Designing a minibinder against the RRM domain of RNA-binding protein 5

The target is an RNA recognition motif (RRM) domain from mouse RNA-binding protein 5, and the binder is a small protein of 93 residues.

Target sequence: DTIILRNIAPHTVVDSIMTALSPYASLAVNNIRLIKDKQTQQNRGFAFVQLSSAMDASQLLQILQSLHPPLKIDGKTIGVDFAKS

Starting binder sequence: ESLKSFARRVIRRVARRGKRKGLSPKQVAKKLKKKFSKHLKKVEFKVSKKKEPPIYLVKFYFKNGDLAFLVIRYNKKTKKIVNFLFLVQKDDQ

Folding the sequences together gives this model.
């Protein structure tokens, strides 16, 4: 039920991620886990987006992977995949 | 019921009803602020006009350290909410 976002800019925050995903459906996101380096407090370039179901996650992933041009957040092209549980 | 669970349930209900009834993002945010009132530390409301339709971001900071984000896409010409996305989680900044 989780998608991974990759190649996130170091200064990107959860607000930017939410804004970027908003065009693609009225989905309830259970959690966004933006992975940070605890020493520097900068993100490490990836985030986990947990949706309410595997079906919602699959649907969102298919939409994002079909985008032309690809999804961008804060000027960076974002890679998207299913996350390993 | 936890505050996060309560907030998710209330946001879903109020935003869905607001979309159906033709409320503006400010009207939805106002209703939510009222329902959350005793739990709230502060509320932020921002508009991004870089996208079409414009994107409205509402952030609810709860006294217990939880955070709720609500993003609303709203068409000012049709006066309709196009869609919304929300998240409630621990503020781990």
């Amino acid at each position: 039920d989780t998608i991974i976002l990759r190649n996130i800019a170091p200064h990107t925050v959860v607000d930017s991620i939410m804004t970027a995903l908003s065009p693609y459906a009225s989905l309830a996101v259970n959690n966004i886990r933006l992975i940070k380096d605890k020493q520097t407090q900068q993100n490490r370039g990836f985030a986990f987006v947990q949706l309410s179901s595997a079906m919602d996650a699959s649907q969102l992933l298919q939409i994002l992977q079909s985008l032309h041009p690809p999804l961008k957040i804060d000027g960076k092209t974002i890679g998207v995949d299913f996350a390993k549980s | 019921e936890s505050l996060k669970s309560f907030a998710r349930r209330v946001i879903r209900r109020v935003a869905r009803r607001g979309k159906r009834k033709g409320l503006s993002p400010k009207q939805v945010a106002k209703k939510l602020k009222k329902k959350f009132s005793k739990h709230l530390k502060k509320v932020e409301f921002k508009v991004s006009k870089k996208k079409e339709p414009p994107i409205y971001l509402v952030k609810f900071y709860f006294k217990n350290g939880d955070l709720a984000f609500l993003v609303i896409r709203y068409n000012k010409k049709t006066k309709k909410i196009v869609n919304f996305l929300f998240l409630v989680q621990k503020d781990d900044q």

The site combines a target helix, bearing V14, D15, M18, T19 and S22, with the following loop, P23 to V29, and a strand that includes N30 to I32. The binder meets it mainly with a β-sheet. Every structure and outcome described here reflects how a structure prediction model sees the interface, and none comes from an experiment.

Each mutant is built on the best design so far, the incumbent, and compared with it. Target residues are always identified as such, and all others belong to the binder.

1. The first mutant is F69L/N83H/L87F. On strand 3, F69 rests against target V14, D15 and M18. On strand 4, N83 hydrogen-bonds to the backbone of target S22 and A25, and L87 contacts target M18, V29, N31 and I32. The mutant comes out far behind in the prediction. It cannot be placed reliably on the target, so there are no contacts to show which replacement is responsible.

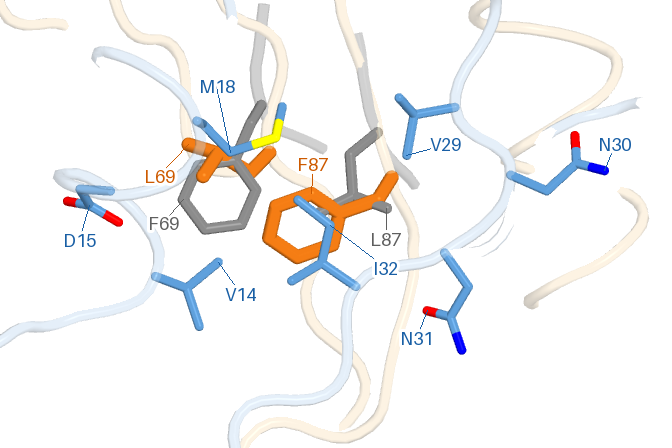
L87F and F69L near target V14, D15, M18 and V29 to I32, with old side chains in gray, new ones in orange and target residues in blue. Only one of the repeated predictions is pictured each time, with dashes for its possible hydrogen bonds; the description keeps to bonds found in a majority of the models.

2. In R8A/R12Q/K59S, the two arginines of helix 1 only graze target N30 and A28, respectively, whereas K59 on strand 2 forms a salt bridge with target D15. This mutant is expected to be a much weaker binder, and its position on the target is again uncertain. Removal of the salt bridge is a plausible cause, although three positive charges disappear together.

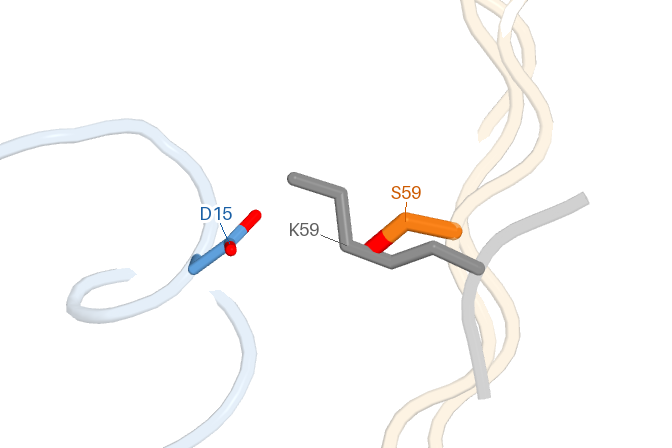
K59S beside target D15.

3. S48V/V58I/L85N changes two residues with no lasting target contact, on strands 1 and 2, along with L85 on strand 4, which lies against target M18, L21, S22, L27 and V29. The mutant comes out ahead in the prediction and becomes the incumbent. V48 now meets target T19, N85 touches target A25, and I58 stays out of the interface. K46 also gains a salt bridge to target D15, while N83 loses its bond to target A25. The valine contact may help, or asparagine may suit the loop, but the effects cannot be separated.

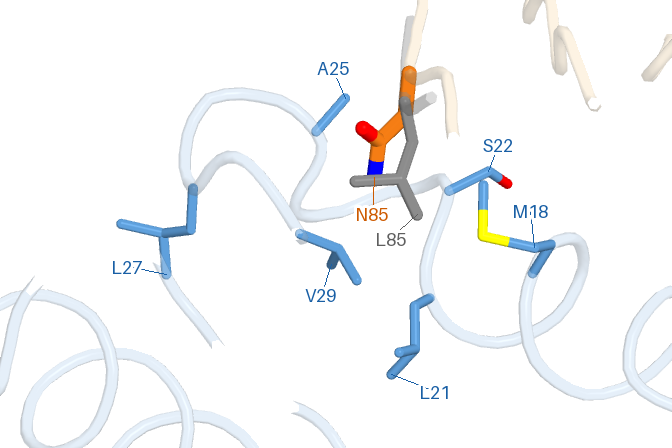
L85N among target M18, L21, S22, A25, L27 and V29.

4. F69R replaces the aromatic ring that covers target V14, D15 and M18. The result is expected to be a much stronger binder and takes over as the incumbent. R69 still contacts target V14 and M18 and adds a salt bridge to target D15, although the K46 bridge and the contact of L87 with target V29 are lost. Arginine probably suits this mixed patch because its aliphatic stem can lie against nonpolar groups while its charged tip pairs with the carboxylate.

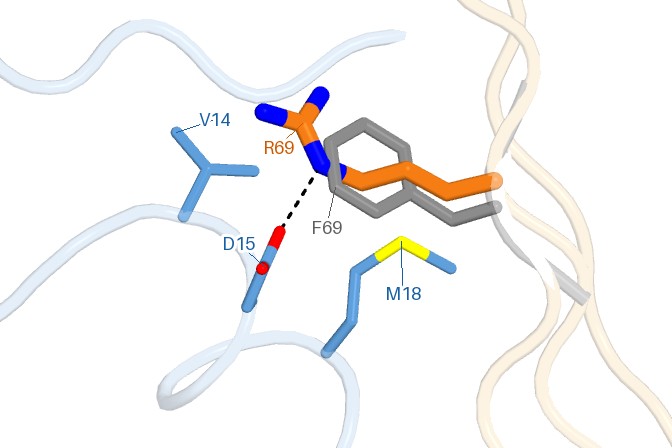
F69R with target V14, D15 and M18.

5. R73W alters a strand 3 residue that leans on target S22 and P23, where the helix ends. The prediction puts this mutant behind the incumbent. Tryptophan touches the same residues and N85 reaches target M18, but I55 parts from target T19, and hydrogen bonds from N83 to target S22 and from Q89 to target N31 vanish. The rigid ring may shift the way the sheet sits on the helix.

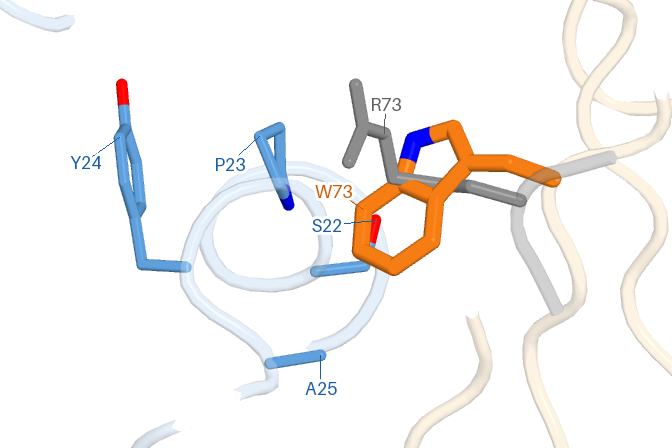
R73W alongside target S22, P23, Y24 and A25.

6. L87V shortens a side chain that now contacts target M18, N31 and I32. Predicted binding is about the same, and the incumbent stays. Valine touches target M18, V29 and I32, which suggests that a smaller aliphatic group can serve this largely hydrophobic patch about as well.

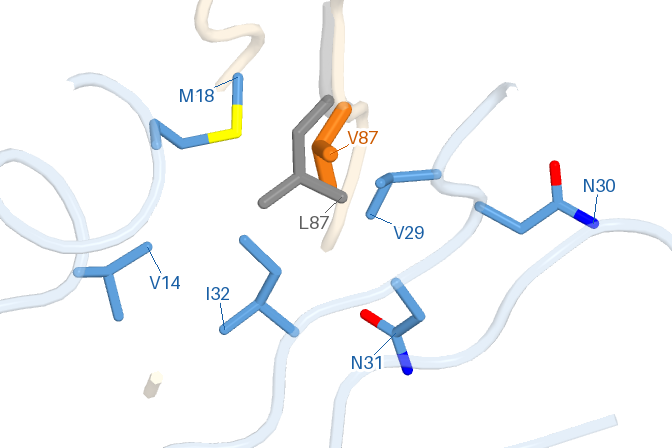
L87V with target V14, M18 and V29 to I32.

7. Q89M removes a strand 4 amide that hydrogen-bonds to target N31 and the backbone of target I32. The mutant comes out level in the prediction and is not adopted. Methionine merely brushes those two residues. The lost bonds seem to contribute little, perhaps because water can satisfy the same groups.

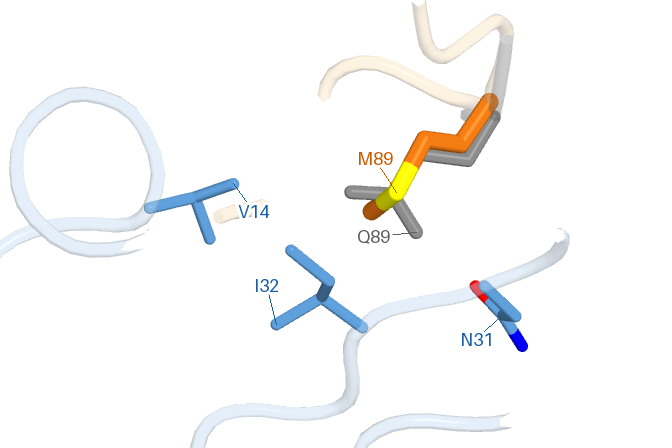
Q89M near target V14, N31 and I32.

8. V48K puts a long, charged side chain where valine meets target T19. The mutant is expected to bind about as well as the incumbent, so valine is retained. Lysine preserves the contact, probably through its methylene groups, and its charge finds no steady partner on the target.

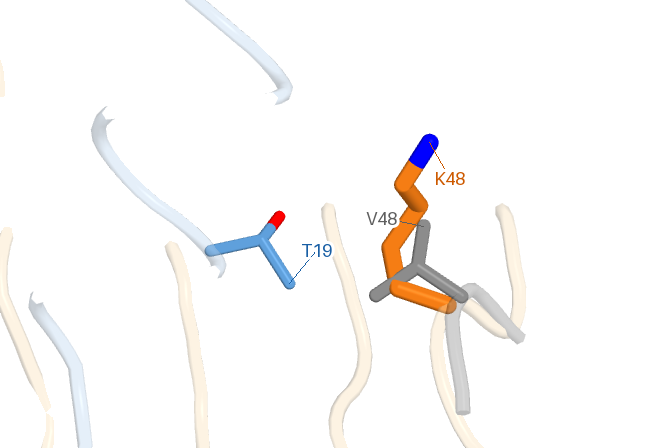
V48K beside target T19.

9. K59G removes a side chain that lies against target D15 and forms a salt bridge with it. A much weaker binder is predicted. Glycine makes no lasting contact, and a renewed bridge from K46 to target D15 does not make up the difference. This single replacement shows that the prediction depends heavily on position 59. The charge pair is the likely reason, though flexible glycine may also destabilize the strand.

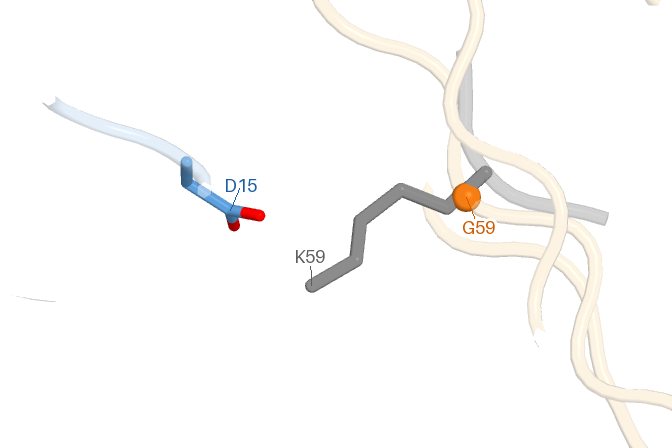
K59G beside target D15.

10. R16Y changes a helix 1 residue that only skims target L27. The prediction is essentially unchanged, and the incumbent stands. Tyrosine does not engage the target. Elsewhere, F86 gains a contact with target A28 and a backbone hydrogen bond to target V29, L87 regains target V29, and R69 leaves target M18. These shifts may offset one another or simply matter little.

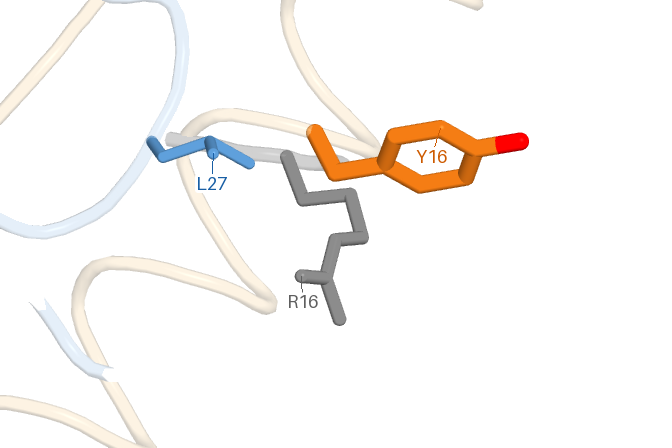
R16Y near target L27.

11. V48T/R73L/Q89A spans the site: V48 contacts target T19, R73 contacts target S22 and P23, and Q89 bonds to target N31 and I32. This combination comes out behind in the prediction. T48 scarcely reaches target T19, L73 keeps only target P23, and A89 is out of contact. Since mutant 7 tolerates losing the glutamine's bonds, reduced packing at 48 or 73 is the more likely cause.

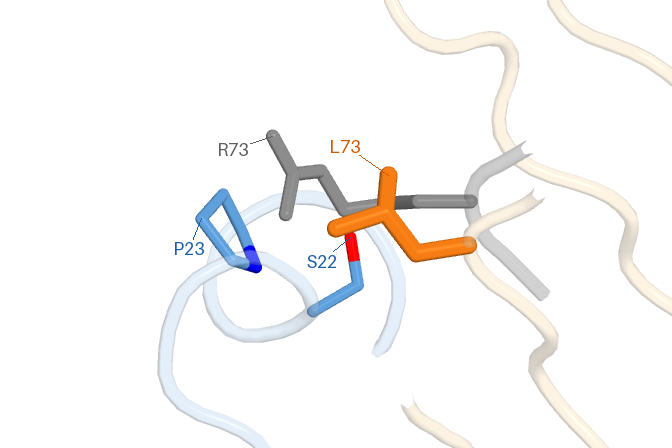
R73L with target S22 and P23.

12. V48S/F84K/F86P replaces the valine on target T19 and two strand 4 phenylalanines that lie against target L27. The mutant is expected to bind much more weakly. S48 loses its contact, K84 just grazes target S26, and P86 only brushes target M18 and V29. Uncovering the target leucine is probably costly, and proline, which lacks a backbone NH, may distort the strand. Neither effect is tested alone.

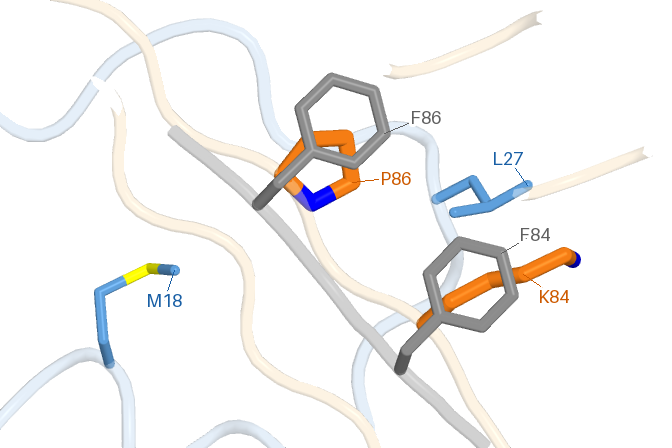
F86P and F84K near target M18 and L27.

13. R69Y/R73M/N83Y affects both ends of the target helix. R69 bridges to target D15 and touches target V14 and M18, R73 meets target S22 and P23, and N83 bonds to the backbone of target S22. In the prediction, the mutant falls far behind. Y69 covers the same residues without a salt bridge, M73 makes no stable contact, and Y83 rests on target S22 and P23 without the hydrogen bond. The losses plausibly add up.

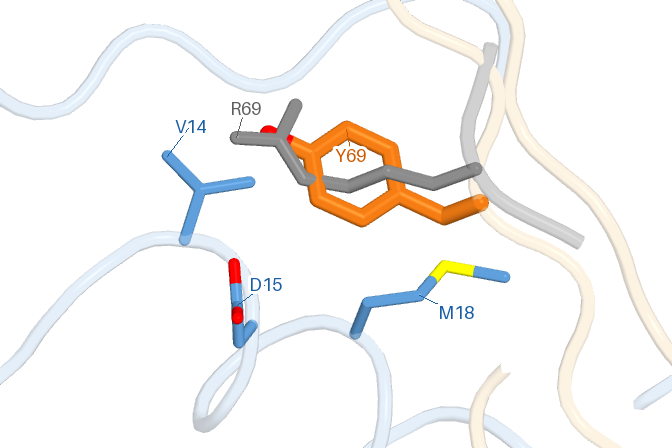
R69Y with target V14, D15 and M18.

14. R69Y/N83D/N85F again exchanges the arginine paired with target D15, this time with the asparagines that bond to the backbone of target S22 and A25. This mutant is expected to be a weaker binder. Y69 touches target V14 and M18, D83 hardly reaches the target, and F85 spreads over target M18, L21, S22, A25 and V29. The added hydrophobic contact apparently fails to repay the lost polar interactions.

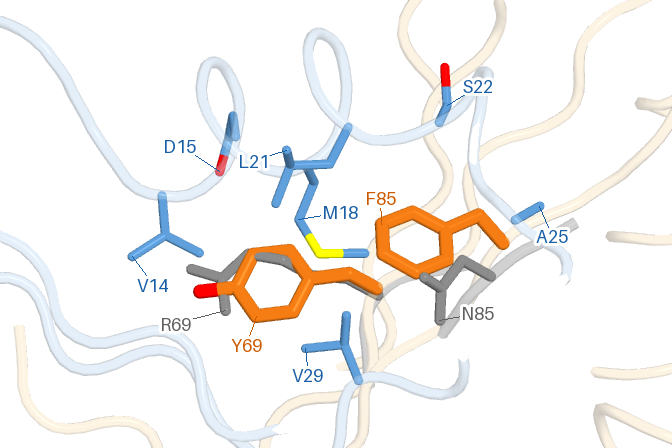
N85F and R69Y among target V14, D15, M18, L21, S22, A25 and V29.

15. N83P changes only the asparagine bonded to the backbone of target S22. It comes out behind in the prediction. Proline makes a glancing contact with target A25, N85 loses its bond to that residue, and I55 leaves target T19, although V71 gains target T19 and S22. The missing amide and the constrained backbone could both contribute.

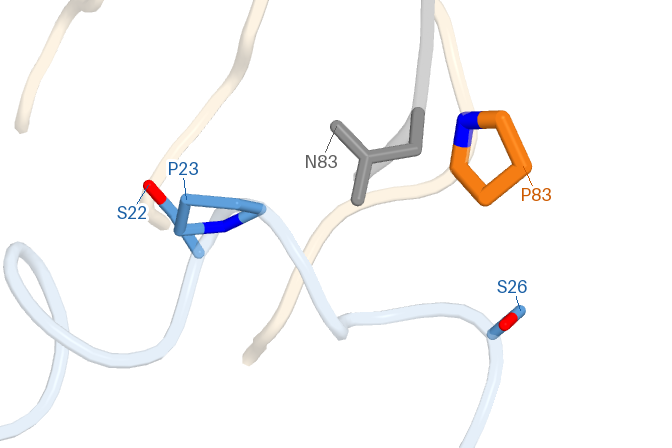
N83P near target S22, P23 and S26.

16. I55N/K59S/R73W replaces the strand 2 isoleucine on target T19, the lysine paired with target D15, and the arginine on target S22 and P23. Predicted binding is far weaker, and no dependable arrangement of the complex emerges. This agrees with the setbacks at positions 73 and 59 in mutants 5 and 9, but leaves the effect of I55N unknown.

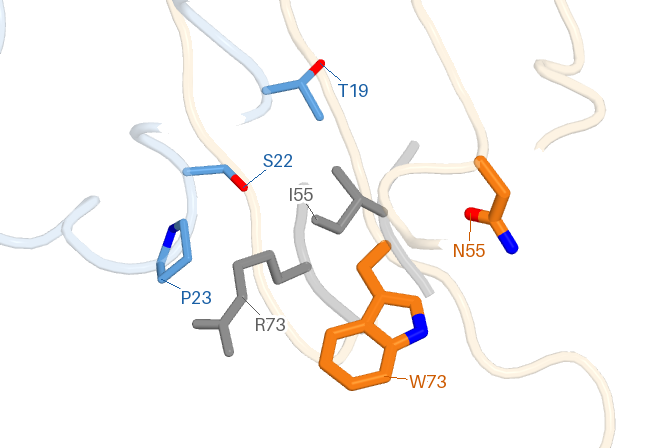
R73W and I55N with target T19, S22 and P23.

17. F84Y adds a hydroxyl to a ring that lies against target L27. The mutant and the incumbent come out about even in the prediction, and phenylalanine stays. Tyrosine keeps the same contact, suggesting that the shared ring does the work.

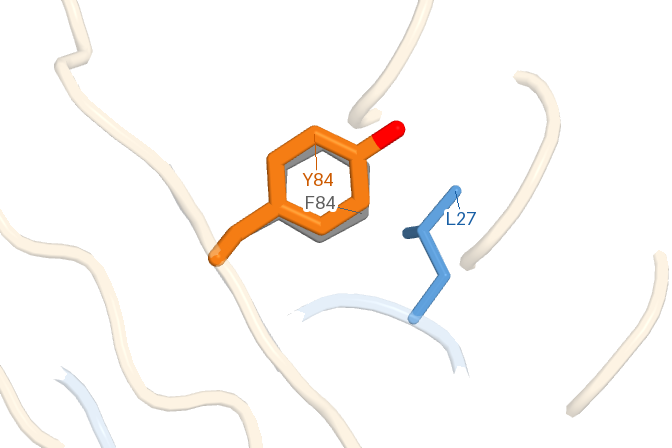
F84Y beside target L27.

18. R12L alters a helix 1 residue that has no persistent target contact in the incumbent. The mutant is expected to be a stronger binder and becomes the new incumbent. Leucine itself only grazes target L27, but F86 gains a backbone hydrogen bond with that residue, and V71 and N85 settle against target S22. Meanwhile, R69 loses target M18 and Q89 loses its bond to target N31. The leucine's own contact hardly explains the gain, which may come indirectly from better seating of the sheet.

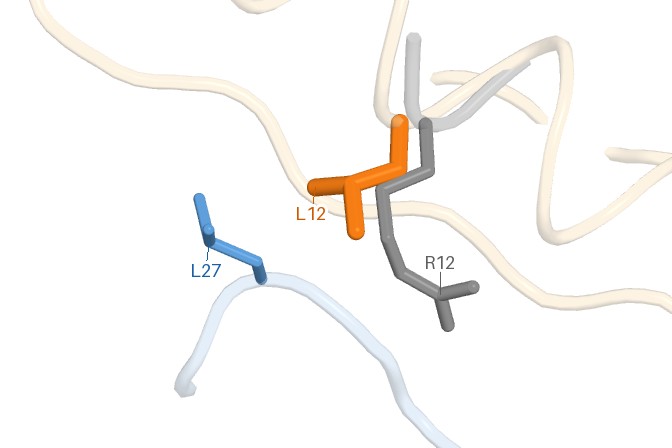
R12L near target L27.

The best design overall is mutant 18, which carries R12L/S48V/V58I/F69R/L85N relative to the start. It comes out far ahead of the starting binder in the prediction, and its interface is modelled with confidence.

Final binder sequence: ESLKSFARRVILRVARRGKRKGLSPKQVAKKLKKKFSKHLKKVEFKVVKKKEPPIYLIKFYFKNGDLARLVIRYNKKTKKIVNFNFLVQKDDQ

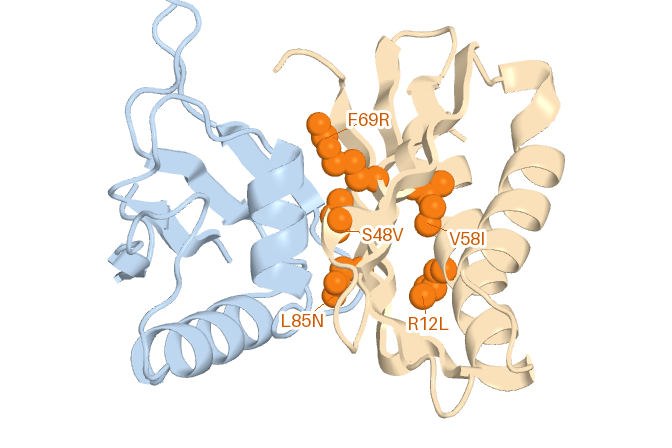
The whole final complex, with the target in pale blue, the binder in pale orange and side chains that differ from the start as orange spheres.

Above all, the predictions favor positive charge around target D15, supplied by lysine at binder position 59 and arginine at 69. Further along the target helix, the best design places V48 and I55 against target T19, V71 against target M18 and S22, and R73 against target S22 and P23. Lysine serves as well as valine at 48, while arginine is preferred to tryptophan at 73.

Along the target loop and strand, the favored pattern mixes polar and nonpolar groups. Asparagines at 83 and 85 bond to the target backbone, aromatic rings at 84 and 86 cover target L27, and the backbone of F86 pairs with target L27 and V29. Position 87 takes leucine or valine, position 89 tolerates methionine, and leucine is preferred to arginine at 12. The predictions argue against giving up the salt bridge from either 59 or 69, putting proline into strand 4, or trading polar interactions for hydrophobic bulk on the assumption that more contact is better.